The target is an Ig-like domain-containing protein from Eubacteriales.

Target sequence: MRVVARAIEMIVWFESDGTPHPIRFRLKREDDEWCTINVEKIVTVEKEKLAGNHMYVFRCQSEISGLKRTYELKYEIATCKWILFKV

Starting minibinder sequence: STREWFLESFEESLRELRAQGKDKDRYLTFSMKYGAELQAEFARLFAQGLPDEERIRKAAEIFDRFIAERQ

Predicted structure:
């Protein structure tokens, strides 16, 4: 997978304990068109801490244009920001 | 628009959660640069136990308020 580290807009549901479950997101492509991706499968969920920054890391799979694609999402807890990290 | 995408996605996601029986003790939100305040508003909304159409309408009010306050 390749690191792209793009900020994204996410629809997410949270359990009462704060655990995030990403549902779908969008990002603006270079042709200025929005691309919406549904999170179809969450393969792994890990928590990490980098320099005191707590994040969730989701390894996901979705069918995009007829092909199964694997990608990584990150959720930065302190800022509530979502990142498409690897594709 | 961002507003249209959010509201359409919110409604669709709420319907999907209900179909799976996962709409209790949980909340649905839109993640963007407004951080924890926006999430807290949506958590409070879901705690009210409102019908779906009312949740959607109030979600739009929350979204619009946050955008207006940060212009």
């Amino acid at each position: 997978m390749r690191v792209v580290a793009r900020a994204i807009e996410m629809i997410v549901w949270f359990e009462s304990d704060g655990t995030p479950h990403p549902i779908r997101f969008r990002l603006k492509r270079e042709d200025d068109e929005w691309c919406t991706i549904n999170v179809e499968k969450i393969v792994t969920v890990e928590k990490e801490k980098l320099a005191g920054n707590h994040m969730y890391v989701f390894r996901c799979q979705s069918e995009i244009s007829g092909l199964k694609r694997t990608y990584e999402l990150k959720y930065e807890i302190a800022t509530c920001k979502w990142i498409l990290f690897k594709v | 628009s961002t507003r249209e995408w959010f509201l359409e996605s919110f409604e669709e996601s709420l319907r999907e959660l209900r179909a799976q029986g996962k709409d209790k003790d949980r909340y649905l939100t839109f993640s963007m640069k407004y951080g924890a305040e926006l999430q807290a508003e949506f958590a409070r909304l879901f705690a009210q136990g409102l019908p779906d159409e009312e949740r959607i309408r109030k979600a739009a009010e929350i979204f619009d308020r946050f955008i207006a306050e940060r212009q």

Every structure and binding outcome here comes from a computed prediction, not a measurement.

## Trial 1: S9Y+F30V

Q: Binder Ser9, in the first helix, rests against target Ile11 and Arg24, while Phe30, on the binder's strand, meets target Glu9 and Ile11. What is S9Y+F30V likely to do to binding?

A: Likely nothing, so the starting design remains the running best. Tyr9 keeps the same partners, while Val30 only grazes target Met10 and Ile11. A new hydrogen bond from binder Ser13 to target Arg24 may offset the lost packing.

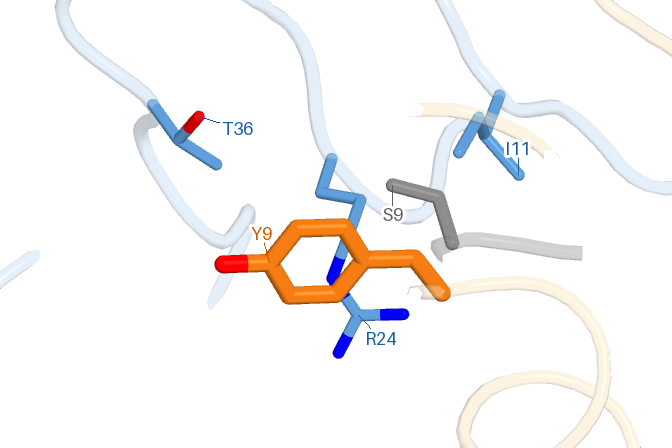
S9Y beside target Ile11, Arg24 and Thr36, with the old side chain gray, the new one orange and target residues blue. In every panel, a dashed line is a polar contact in that particular model; only those that persist from model to model count as bonds in the text.

## Trial 2: D52V

Q: Binder Asp52, in the third helix, has no lasting contact with the target. Does D52V raise, lower or preserve binding?

A: It raises predicted binding and joins the running best. Val52 makes no steady contact either, and binder Ser31 stops packing against target Met10, so the contacts don't explain the gain.

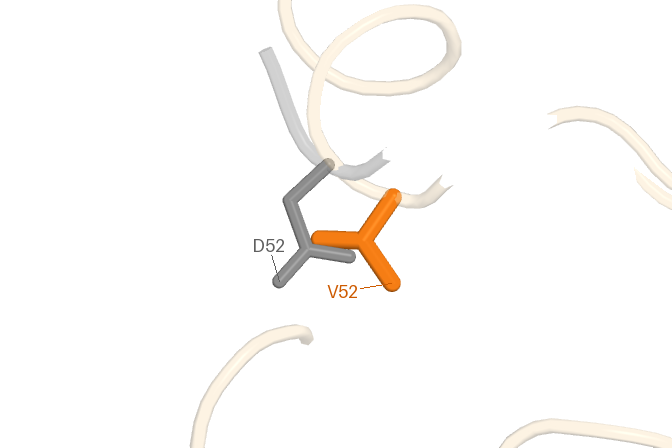
D52V, with no target residue near enough to show.

## Trial 3: T29A

Q: On the binder's strand, Thr29 pairs backbone to backbone with target Val12 and leans on target Phe14. Is the binder improved by T29A?

A: It appears not; predicted binding is about the same, and Thr29 stays. Ala29 keeps both interactions, and binder Thr2, Trp5 and Leu28 gain some packing. Strand pairing uses main-chain atoms, which may be why a smaller side chain suffices in this design.

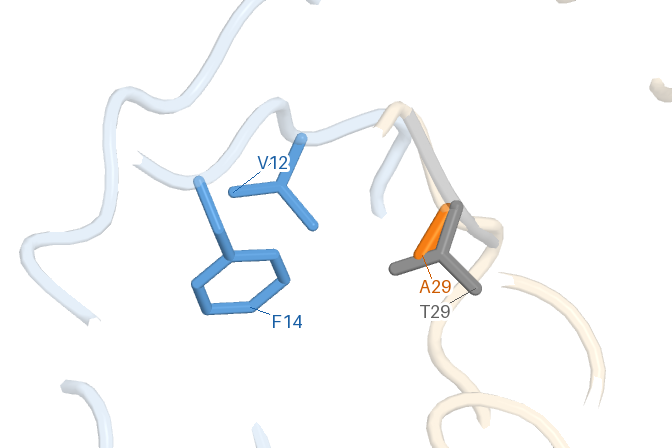
T29A with target Val12 and Phe14.

## Trial 4: W5V+F6M+S13V

Q: In the binder's first helix, Trp5 nestles among target Glu9, Ile11, Arg24, Phe25 and Arg26 and hydrogen-bonds to Thr36. Binder Phe6 brushes target Ile11, and binder Ser13 contacts target Ile23. Does W5V+F6M+S13V strengthen or weaken the complex?

A: It greatly weakens the modelled complex and is dropped. The binder can no longer be placed reliably. Losing tryptophan's broad ring and hydrogen-bond donor is a plausible cause, though no mutation is tested alone here.

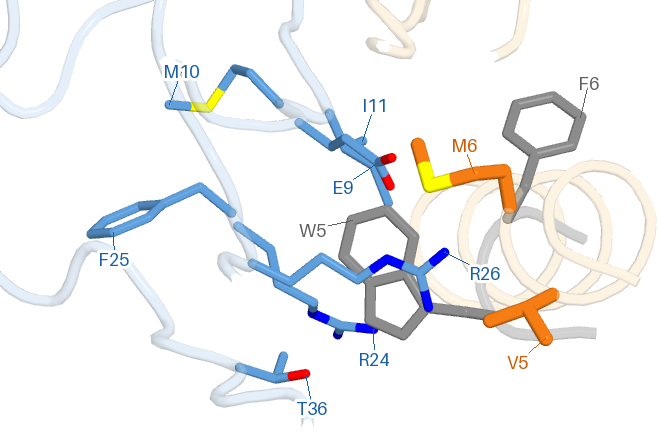
W5V+F6M with target Glu9, Ile11, Arg24, Phe25, Arg26 and Thr36.

## Trial 5: G35A+Q39H

Q: In the binder's second helix, Gly35 hardly reaches target Cys80, while Gln39 lies against target Phe14 and Cys80. Does G35A+Q39H damage the interface?

A: No, it likely benefits binding, and both mutations are kept. Ala35 now packs against Cys80, and His39 retains glutamine's partners. An added methyl and a flat ring may suit this nonpolar patch, but their effects can't be separated. Other contacts shift too: binder Ser9 gains a hydrogen bond to target Arg24, while binder Asp25 loses its backbone bond to target Ser16.

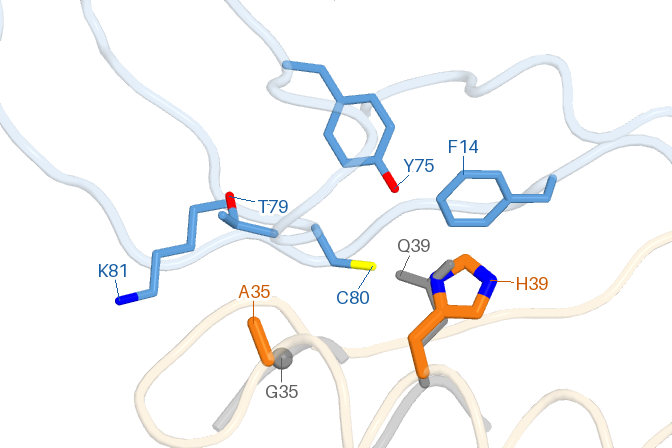
G35A+Q39H with target Phe14, Tyr75, Thr79, Cys80 and Lys81.

## Trial 6: A43K

Q: Binder Ala43, further along the second helix, makes no steady target contact. What is A43K likely to do to binding?

A: Likely enhance it, and Lys43 is carried forward. The lysine adds a positive charge but finds no stable partner on the target, leaving the improvement unexplained by contacts.

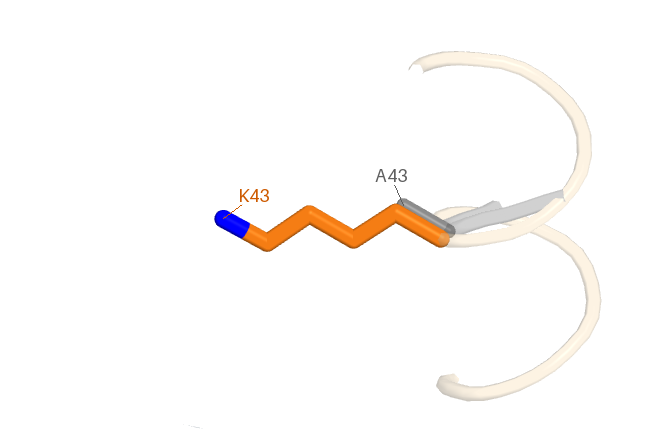
A43K, with no target residue close enough to draw.

## Trial 7: F6W

Q: In the running best, first-helix Phe6 sits against target Glu9 and Ile11. Does F6W raise, lower or preserve binding?

A: It preserves predicted binding and isn't adopted. Trp6 also reaches target Met10, but binder Trp5 loses its contact with Ile11. The larger ring seems to redistribute packing without improving it.

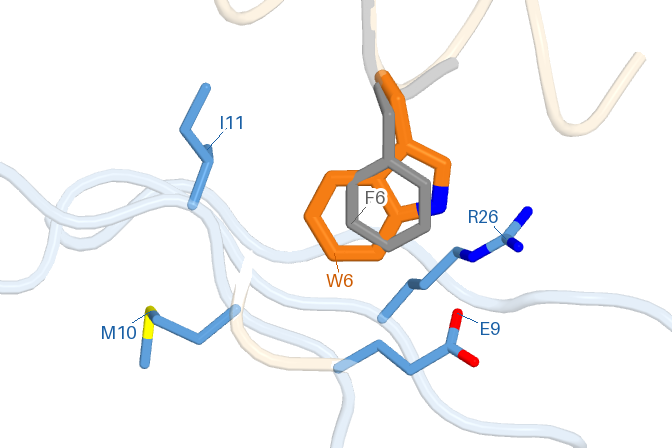
F6W with target Glu9, Met10, Ile11 and Arg26.

## Trial 8: T29A

Q: The running best has gained Ala35, His39 and Lys43 since trial 3, and its Thr29 still pairs with target Val12 and touches Phe14. Is this binder improved by T29A?

A: It appears not; predicted binding worsens, so Thr29 stays. Ala29 holds the same contacts, which leaves the decline unexplained. The contrast with trial 3 suggests that this mutation's effect depends on the rest of the binder.

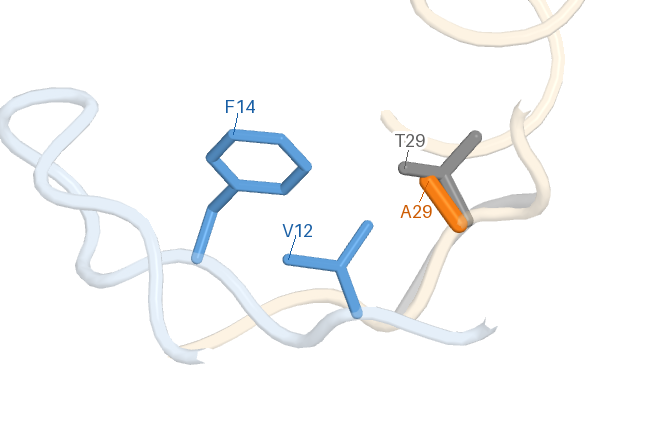
T29A beside target Val12 and Phe14.

## Trial 9: E12D+L28P+S31Q

Q: Binder Glu12, in the first helix, forms a salt bridge with target Arg24. On the binder's strand, Leu28 rests on target Trp13, while Ser31 hydrogen-bonds to the backbones of target Met10 and Cys80 and touches Trp82. Does E12D+L28P+S31Q strengthen or weaken the complex?

A: It sharply weakens the predicted complex and is discarded. Asp12 loses the salt bridge, and Pro28 only skims target Val12 and Trp13. Gln31 keeps the Met10 pairing, packs along target Cys80, Lys81 and Trp82, and bonds to Trp82's backbone. Aspartate's shorter reach and proline's poor fit in a strand could both contribute, though neither is isolated.

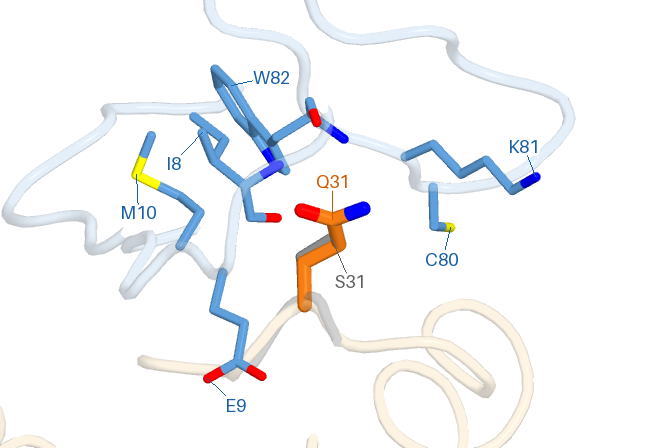
S31Q with target Ile8, Glu9, Met10, Cys80, Lys81 and Trp82.

## Trial 10: T29I

Q: Binder Thr29 lies mid-strand, bonded to target Val12's backbone and touching Phe14. Does T29I damage the interface?

A: Yes, binding likely suffers badly, and the running best stands. Ile29 keeps both interactions, so the contacts offer no clear cause. Since alanine is never this costly here, space beside Phe14 may be too tight for a bulkier side chain.

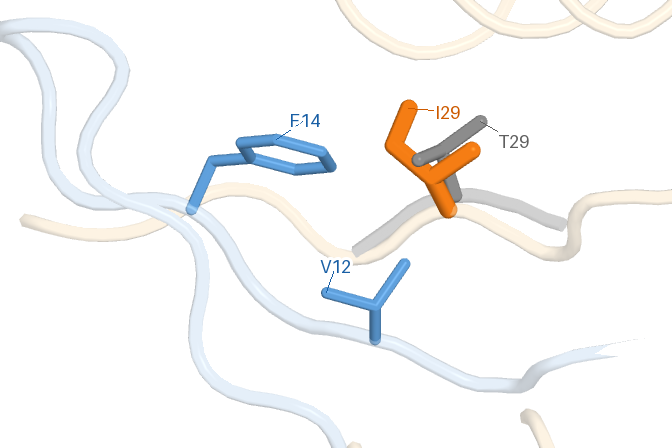
T29I with target Val12 and Phe14.

## Trial 11: A36K

Q: Binder Ala36, in the second helix, lightly brushes target Thr79 and Cys80. What is A36K likely to do to binding?

A: Likely nothing, and Ala36 remains. Lys36 lies against Cys80 and hydrogen-bonds to the backbone of target Ala78. The cost of pinning down a flexible, well-hydrated side chain may cancel what those contacts offer.

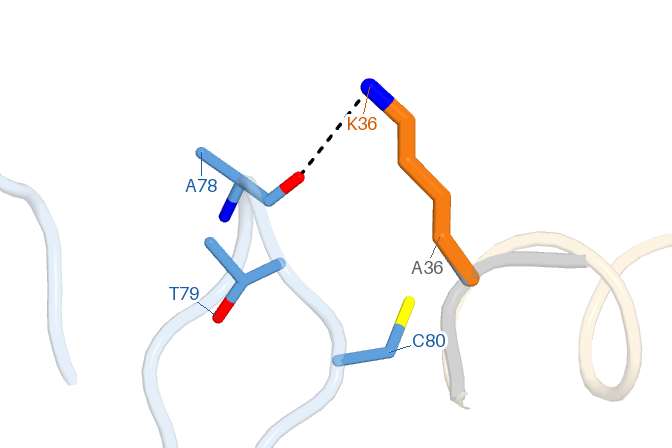
A36K with target Ala78, Thr79 and Cys80.

## Trial 12: F6D

Q: The ring of binder Phe6 contacts target Glu9 and Ile11 from the first helix. Does F6D raise, lower or preserve binding?

A: It lowers predicted binding steeply and is rejected. No reliable bound arrangement emerges. Aspartate would remove nonpolar cover from Ile11 and put a negative charge near Glu9, which may explain why this position accepts tryptophan but not a small acid.

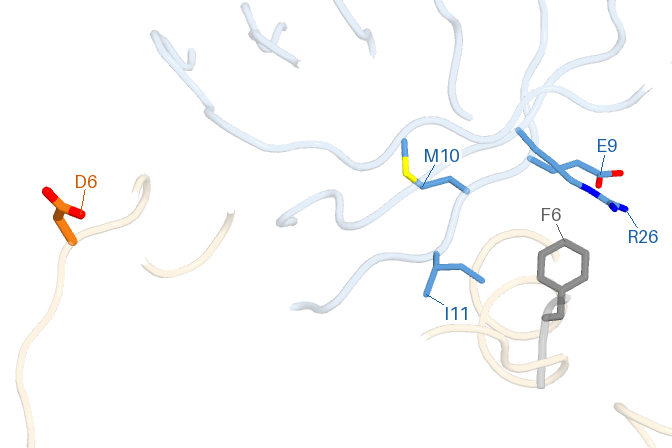
F6D, laid onto the earlier design's pose, with target Glu9, Met10, Ile11 and Arg26.

## Trial 13: D25P+Y27F+A35L

Q: Binder loop residue Asp25 grazes target Phe14, Glu15 and Ser16. On the binder's strand, Tyr27 packs against Phe14 and pairs with its backbone, while second-helix Ala35 meets target Cys80. Is the binder improved by D25P+Y27F+A35L?

A: It appears not; predicted binding is far worse, and none is kept. Phe27 preserves tyrosine's contacts, Pro25 only brushes Ser16, and Leu35, despite its size, scarcely contacts Cys80. Leucine may not fit where alanine does, or proline may strain the loop; this trial can't say which.

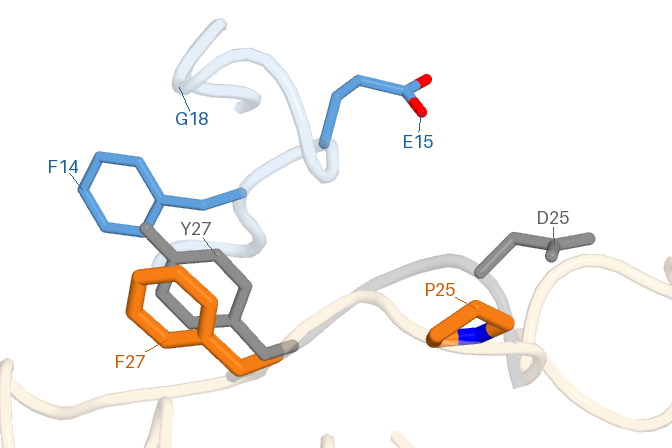
D25P+Y27F with target Phe14, Glu15 and Gly18.

## Trial 14: S13A+T29A+M32G

Q: Binder Ser13, in the first helix, now just skims target Ile11 and Ile23. Binder Thr29 meets target Val12 and Phe14, and Met32, in the loop after the binder's strand, rests on target Glu9. Does S13A+T29A+M32G strengthen or weaken the complex?

A: It strengthens the modelled complex and becomes the running best. Ala13 and Ala29 keep their predecessors' contacts. Gly32 largely lets go of Glu9, as does binder Phe6, while binder Trp5 and Phe30 now pack against it. Alanine may steady the helix and glycine may ease the turn, but no single mutation can take the credit. Notably, the set includes T29A, which alone is unfavorable on the same background.

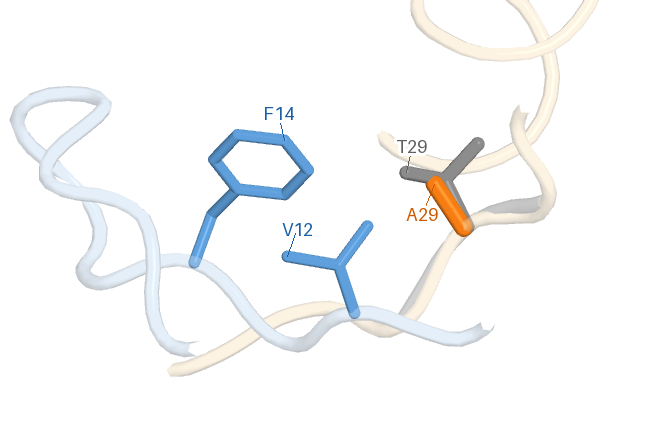
T29A next to target Val12 and Phe14.

## Trial 15: D25T+A36K

Q: Binder Asp25 sits at the fringe of target Glu15 and Ser16, and binder Ala36 at the fringe of target Thr79 and Cys80. Does D25T+A36K damage the interface?

A: No, binding likely holds, though neither mutation is adopted. Thr25 stays as peripheral as aspartate, and Lys36 again reaches Cys80 and the backbone of target Ala78. Either both mutations matter little or their effects cancel.

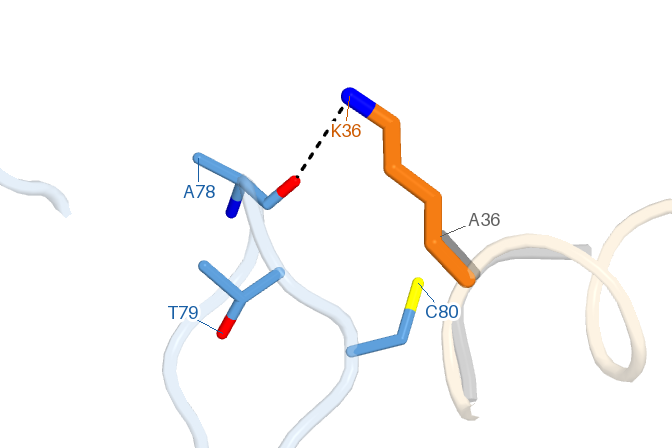
A36K beside target Ala78, Thr79 and Cys80.

## Trial 16: A36K

Q: Binder Ala36 still makes only glancing contact with target Thr79 and Cys80. What is A36K alone likely to do to binding?

A: Likely nothing, leaving the running best unchanged. Lys36 repeats its hydrogen bond to target Ala78 and its packing against Cys80. As in trial 11, extra contacts need not mean better predicted binding.

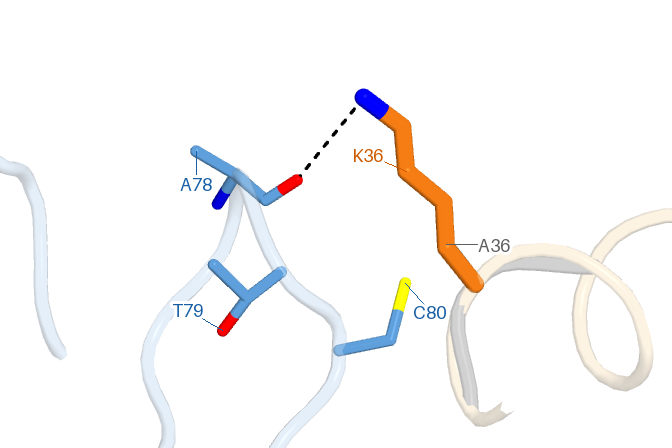
A36K near target Ala78, Thr79 and Cys80.

## Trial 17: D25T

Q: Binder Asp25, in the loop before the strand, only brushes target Glu15 and Ser16. Does D25T alone raise, lower or preserve binding?

A: It preserves predicted binding, and Asp25 stays. Thr25 is just as loosely engaged, suggesting that the negative charge here matters little.

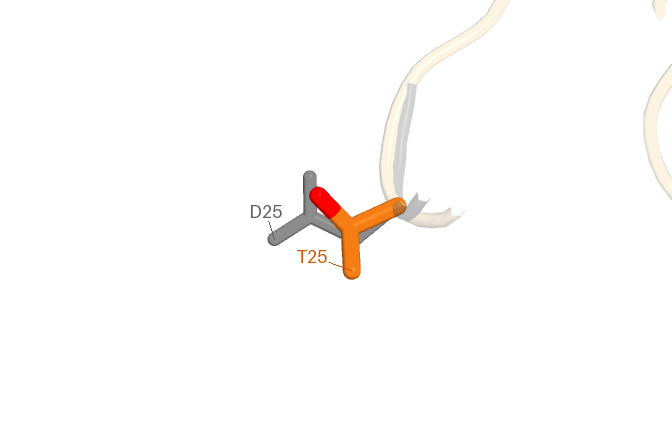
D25T, with no target residue near enough to appear.

## The overall best

The best design comes from trial 14 and carries S13A+T29A+M32G+G35A+Q39H+A43K+D52V. It is predicted to bind far better than the start, with a confidently modelled interface.

Final sequence: STREWFLESFEEALRELRAQGKDKDRYLAFSGKYAAELHAEFKRLFAQGLPVEERIRKAAEIFDRFIAERQ

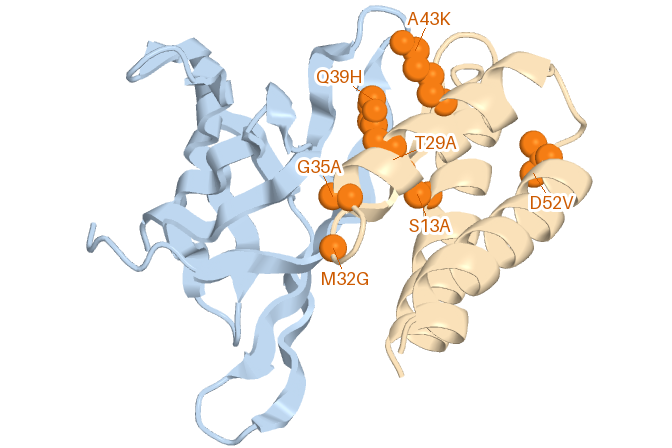
The final complex, with the target pale blue, the binder pale orange and side chains that differ from the start as orange spheres.

## What this target wants

The predictions favor a binder strand that pairs with the target's own, joining the backbones of binder Tyr27, Ala29 and Ser31 to target Phe14, Val12 and Met10. Position 29 suits threonine or alanine, depending on context. Nearby, binder Leu17, Arg26 and Leu28 gather around target Trp13, and binder Phe30 covers target Glu9 and Ile11.

In the first helix, they favor large aromatics at binder positions 5 and 6 over target Ile11, with Trp5 also spanning target Arg24 to Arg26. Binder Ser9 and Glu12 supply polar partners for target Arg24. In the second helix, they favor small Ala35 together with His39 at the patch formed by target Phe14 and Cys80. Binder Lys43 and Val52 also help predicted binding, without steady target contact.

The clearest things to avoid in the binder are aspartate at position 6 and isoleucine at 29. Combinations that remove Trp5, shorten Glu12 while putting proline in the strand, or pair a loop proline with a bulky residue at 35 are also predicted to fare badly.